Substitutions in an antibody Fv against the MJ1316 RNA cyclic group end recognition domain-containing protein

Target, a bacterial protein or one domain of it: MARKKLTSREAYNRILWDKRLDRGAFTLGISDRHAGIEEMHFLDWNPCGDIPWHRIVWIKCGPTIVWARDQEEDALDSGRLPVRAWLEYPG

Starting Fv: VH: EVQLQQSGAELVKPGASVKLSCKASGYTSTSYLMHWVKQRPGRGLEWIGRIASYNDYTKYNLKFKSKATLTVDKPSSTAYMQLSSLTSEDSAVYYCARRDYPYSGDYDYWGQGTTLTVSS VL: QAVVTQESALTTSPGETVTLTCRSSTGAVTIINSPNWVQEKPRHLFTGLIGGTSNRFPGVPARFSGSLIGNKAALTITGAQTEDEAIYFCALQINGLRVFGGGTKLTVL

Here is the predicted structure of the unmutated complex.
Amino acid sequence: MARKKLTSREAYNRILWDKRLDRGAFTLGISDRHAGIEEMHFLDWNPCGDIPWHRIVWIKCGPTIVWARDQEEDALDSGRLPVRAWLEYPG
Amino acid sequence: EVQLQQSGAELVKPGASVKLSCKASGYTSTSYLMHWVKQRPGRGLEWIGRIASYNDYTKYNLKFKSKATLTVDKPSSTAYMQLSSLTSEDSAVYYCARRDYPYSGDYDYWGQGTTLTVSS
Amino acid sequence: QAVVTQESALTTSPGETVTLTCRSSTGAVTIINSPNWVQEKPRHLFTGLIGGTSNRFPGVPARFSGSLIGNKAALTITGAQTEDEAIYFCALQINGLRVFGGGTKLTVL
């Protein structure tokens, strides 16, 4: 079955609700017209806040991009994440 | 409603360490961020850092990185801040401020503050 | 180091509209800076007012509103009351850090 590209919200929620993943290992790239791209720690994002979801242009684990708006494939969907992303490594 | 109760005032000597506490009561999420803030007269508020309750991930203001250590005891819903190598510059009122996660807005609940006096 | 700047003091009268501002040394304040407004009353009584740009905390009177004006975050009190006399701090998220302003002392005469 073909799967559609995860939206930023879907990618965020994948990390939020997967108890095998360490939320503290991720950072978000937030686009801003005046400041370019600003990094925000995953835990500092407010899912009910006034920053639109489309402002999230990437998600990183350490230096590794695990989801990006402009990438067709992402490590988050494939599950090929860095070891530091896991609380419970799937082995 | 969430209420934050901070530990009582401390009078300590230079060079010592102190551990301040912040206990939540009322309805509770098990997933929250605890922020710590320093207030000195005429200096406004300074953000010290924050800690995530469920995995102890911390972020510090660089100014406080070697001064403050943040911890959480999840069973007691209590957050701690240890301040080391105290000097007179550490005399201040210290606040905890809690943000529950996930949540419906950007709401911080503030504790009443703990006065720390460092005096020789 | 980012600096957040607020008016040091403002004076208003009951029933008047007053606006407090919050500026960043790094550039225009936008929604990604998640402006927060906090009220301090005597004896270190801190009460959150506005989270994000414009979200009032539960129980905060409707006369308090948050916005972005002229590259700054703003707190507007529409119809100020004598109990609004207090110190008001803003905080901005800048590069993953929370940075407080120096506070504005509001006097209501």

All structures and binding outcomes here are computed predictions, not measurements.

1. L:T53V leaves the modelled interface about as good as before, so the starting design stays. (H: and L: mark the heavy and light chains, target residues have no prefix, and each chain is numbered sequentially.) The threonine in CDR-L2 only grazes D50, whereas valine rests against it and adds a backbone hydrogen bond. Meanwhile L:I32 loses contact with E38, which may offset the gain.

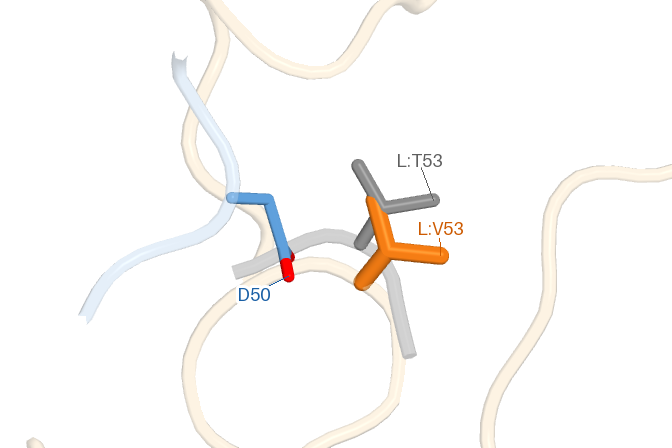
L:T53V beside D50, with the old side chain gray, the new one orange and target residues blue. These views use one predicted model apiece and draw its polar contacts as dashes; only those that persist from model to model count as bonds in the text.

2. H:Y101W is computed to be neutral and is not kept. The CDR-H3 tyrosine hydrogen-bonds to Y12 and lies against L16 and L43. Tryptophan keeps both leucine contacts, reaches R23 and F42, and trades the Y12 bond for bonds to the backbone of L43 and W45. This largely hydrophobic patch seems to accept either aromatic ring.

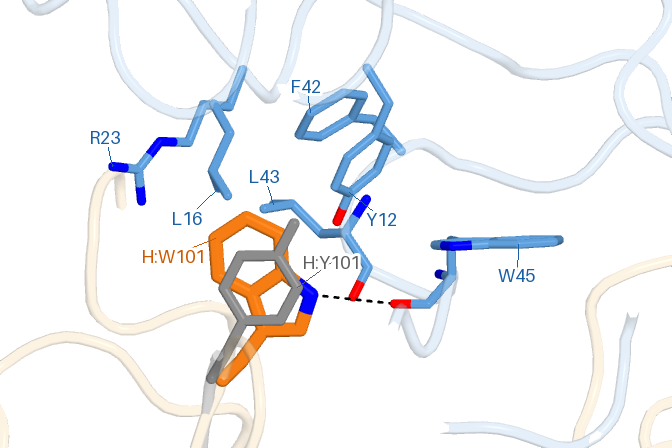
H:Y101W among Y12, L16, R23, F42, L43 and W45.

3. H:Y54I/L:G51S is expected to help and becomes the best design so far. In CDR-H2, tyrosine meets both R23 and L43, while the smaller isoleucine retains only R23. At the light-chain framework position, glycine has no lasting target contact, and serine brushes N46. These contacts do not explain the gain, and neither substitution can be credited alone.

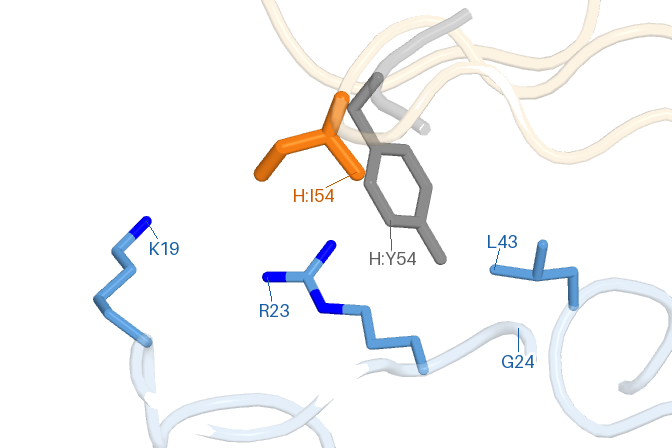
H:Y54I with K19, R23, G24 and L43.

4. With H:R50K/L:G52N, the modelled interaction gets weaker than in variant 3, and both substitutions are dropped. Lysine preserves the arginine's salt bridge to D44. In CDR-L2, asparagine presses against G49, where glycine only skimmed D50. Neighbors adjust too: H:Y57 shifts from G24 to D44, H:I54 reaches L43, L:I32 leaves E38, and L:T53 loses a backbone hydrogen bond to D50. Either substitution could be responsible.

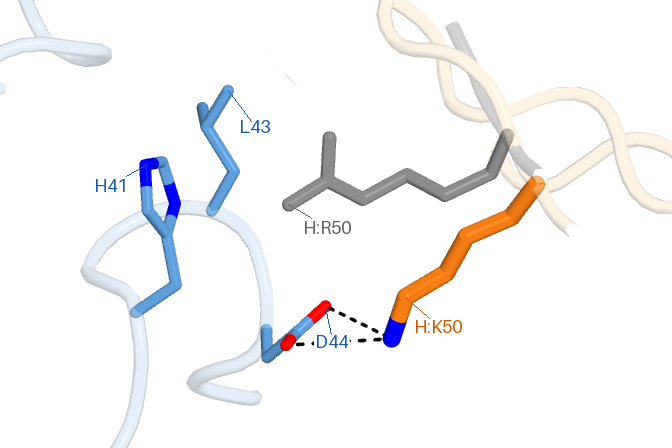
H:R50K near H41, L43 and D44.

5. H:A52S is computed to be unfavorable, so variant 3 stands. Alanine and serine at this CDR-H2 position both make only marginal contact with L43, which leaves the loss unexplained. Possibly the hydroxyl gives up water without finding a partner.

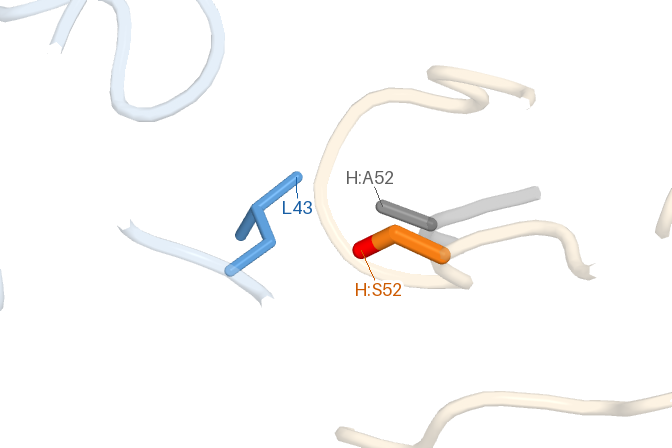
H:A52S next to L43.

6. H:Y57F makes the modelled interface deteriorate and is discarded. Both rings at this CDR-H2 position lie against G24, H41 and L43. Elsewhere, L:T53 gains contact with D50 and H:P102 loses P47. The tyrosine hydroxyl, which bonds to D22 in the starting design, may suit these partly polar surroundings, although the ring contacts reveal no difference.

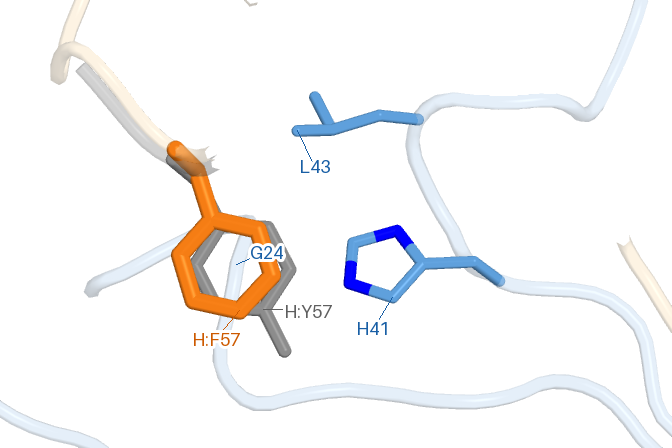
H:Y57F with G24, H41 and L43.

7. L:G52R is expected to hurt severely and is not carried forward. Glycine sits at the edge of D50, but with arginine the complex cannot be modelled reliably. Although a positive charge might seem a match for D50, there is probably too little room beside this target loop. That reading also fits the asparagine in variant 4.

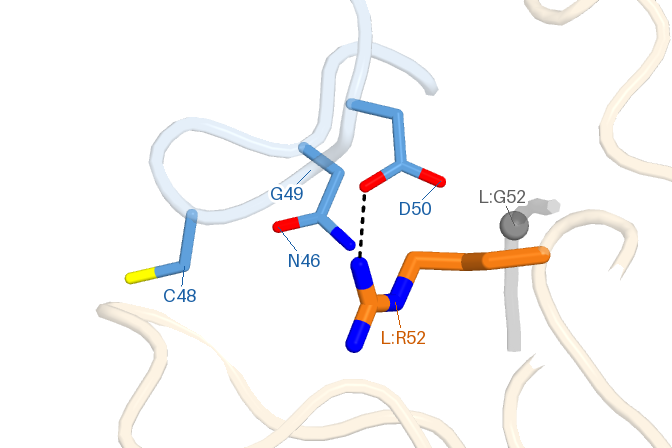
L:G52R beside N46, C48, G49 and D50.

8. L:S54K leaves the modelled interaction essentially unchanged, and variant 3 remains the best design so far. The CDR-L2 serine makes a backbone hydrogen bond with D50, whereas lysine has only slight contact with it. No salt bridge forms, so placing an opposite charge nearby is apparently not enough.

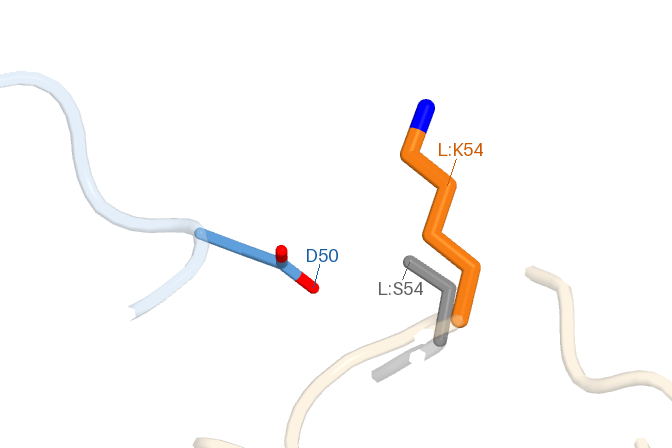
L:S54K near D50.

9. L:N55G is expected neither to help nor to hurt, and is set aside. Asparagine in CDR-L2 hydrogen-bonds to D50, while glycine has no persistent target contact. That bond appears dispensable, perhaps because water can satisfy the same polar groups.

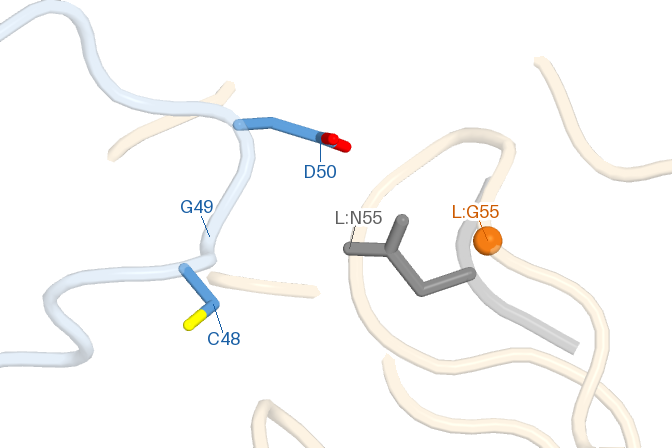
L:N55G alongside C48, G49 and D50.

10. With H:A52D, the modelled interface improves over variant 3, giving a new best design so far. Where alanine just reaches L43, aspartate sits against it and forms a salt bridge with R23. This charge pairing, unavailable to the serine of variant 5, plausibly accounts for the gain. Other contacts also change: H:Y57 bonds to H41, L:S51 bonds to N46 and L:Q93 meets D44, while H:Y101 loses its bond to Y12 and H:P102 leaves L16 and P47.

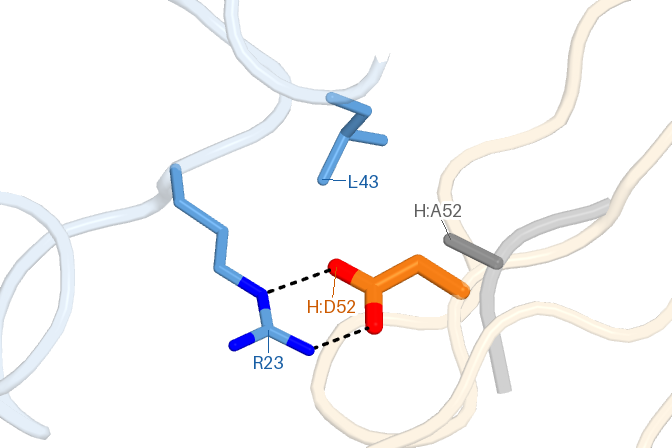
H:A52D with R23 and L43.

11. H:N55S is computed to be favorable relative to variant 10 and is carried forward. The CDR-H2 asparagine hydrogen-bonds to D22 and contacts L87, whereas serine only lightly touches D22, R23 and G24. H:Y57 also loses its bond to H41. Lost contacts do not explain an improvement, though a smaller neutral side chain may let the loop settle more comfortably.

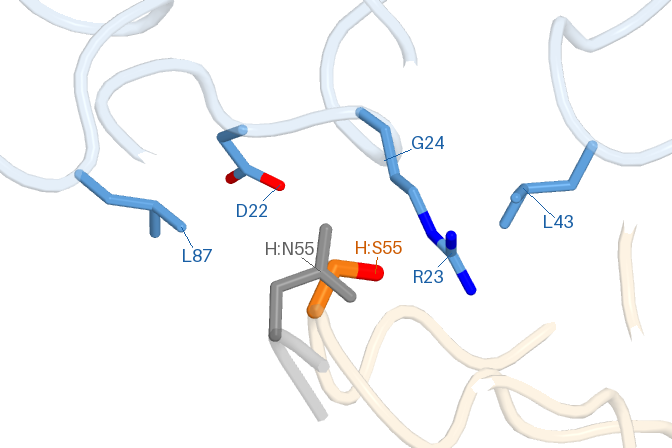
H:N55S near D22, R23, G24, L43 and L87.

12. H:S55D is computed to be strongly unfavorable, so variant 11 is retained. Serine lies at the fringe of D22, R23 and G24, and replacing it with aspartate leaves no trustworthy model of the complex. Repulsion from D22 is a likely cause, since the similarly sized but neutral asparagine can bond to that residue.

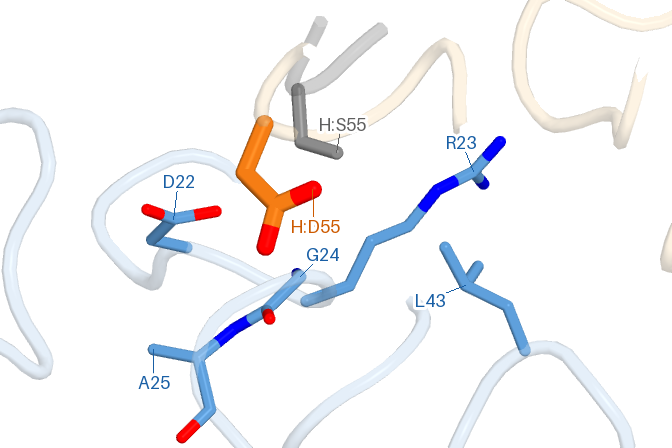
H:S55D laid onto the earlier design's pose, near D22, R23 and G24.

13. H:D52R is expected to hurt greatly and is rejected. It removes the aspartate that pairs with R23 and rests on L43, and the variant cannot be placed on the target with confidence. A long, positive side chain would probably both repel R23 and crowd L43, supporting the charge argument of variant 10.

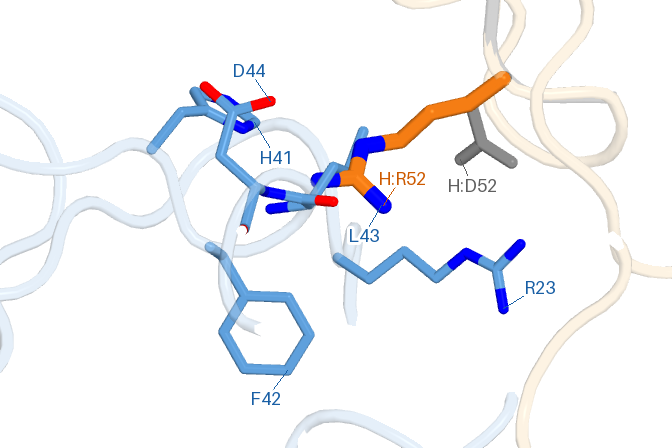
H:D52R laid onto the earlier design's pose, near R23, H41, L43 and D44.

14. With H:Y107F, the modelled interaction gets stronger than in variant 11, and the substitution is kept. Neither residue at this CDR-H3 position makes sustained contact with the target, so the interface offers no direct explanation. Removing the hydroxyl might affect how the loop sits within the Fv.

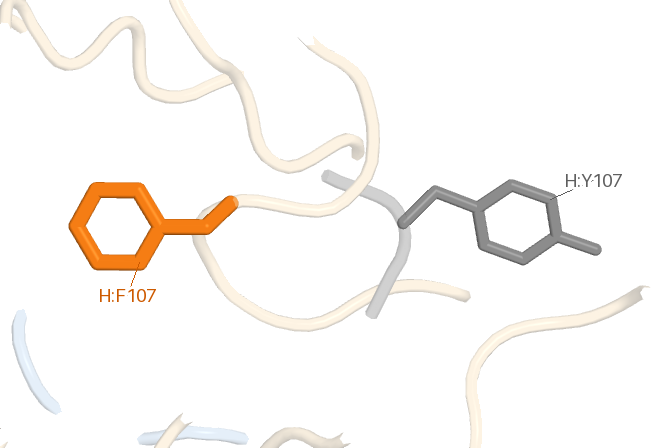
H:Y107F, with the old binder laid onto the new pose and no target residue close enough to draw.

15. H:Y57L causes the modelled interface to deteriorate from variant 14 and is not adopted. Leucine keeps the tyrosine's contacts with G24 and L43 but misses H41, and H:L33 loses L43. Together with variant 6, this suggests that the site prefers both the broad ring and its hydroxyl.

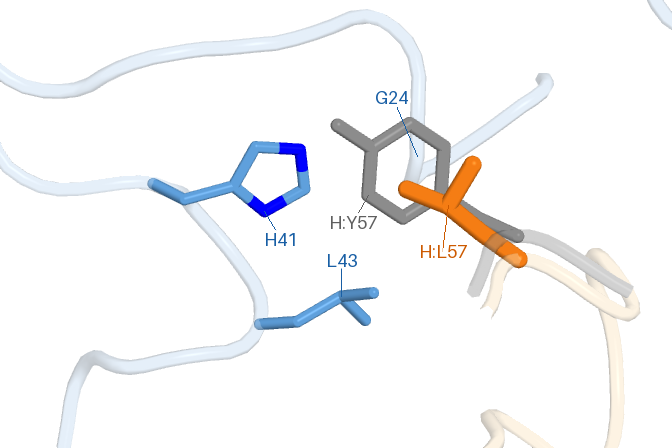
H:Y57L with G24, H41 and L43.

The best design overall is variant 14, carrying H:A52D/H:Y54I/H:N55S/H:Y107F/L:G51S. Its interface is modelled with confidence, and it is computed to be far more favorable than the start.

Final Fv: VH: EVQLQQSGAELVKPGASVKLSCKASGYTSTSYLMHWVKQRPGRGLEWIGRIDSISDYTKYNLKFKSKATLTVDKPSSTAYMQLSSLTSEDSAVYYCARRDYPYSGDFDYWGQGTTLTVSS VL: QAVVTQESALTTSPGETVTLTCRSSTGAVTIINSPNWVQEKPRHLFTGLISGTSNRFPGVPARFSGSLIGNKAALTITGAQTEDEAIYFCALQINGLRVFGGGTKLTVL

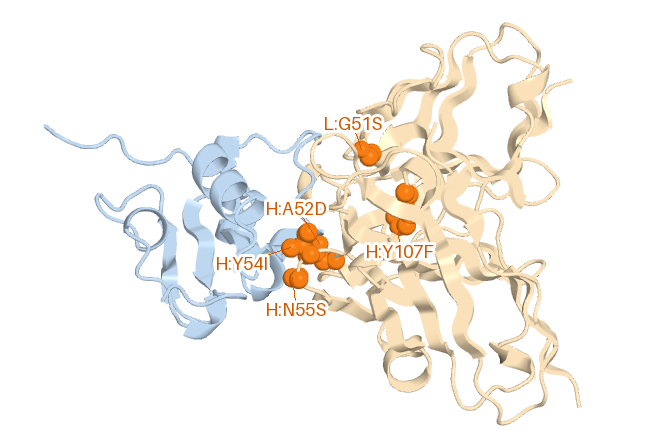
The whole final complex, with the target pale blue, the binder pale orange and side chains that differ from the start as orange spheres.

Against this target, the predictions favor a heavy chain that surrounds L43 and complements the charges on either side. H:D52 supplies an acid for R23, while H:R50 and H:K59 supply bases for D44. H:L33 and H:Y57 cover L43, and H:R99 bonds to the backbone of L43 and W45. Tyrosine is preferred at H:57, and a small neutral residue at H:55. At H:101, either tyrosine or tryptophan serves against L16, with H:P102 resting on W17 nearby. Phenylalanine is favored at H:107, away from the target.

The light chain offers isoleucines L:I31 and L:I32 to I51 and I30, and follows the loop from N46 to D50 with small or polar residues. Glycine is favored at L:52, while L:53, L:54 and L:55 each tolerate the replacement tried. H:I54 and L:S51 are supported only as a pair. The predictions argue most strongly against arginine at H:52 or L:52 and aspartate at H:55, and also against serine at H:52 and phenylalanine or leucine at H:57.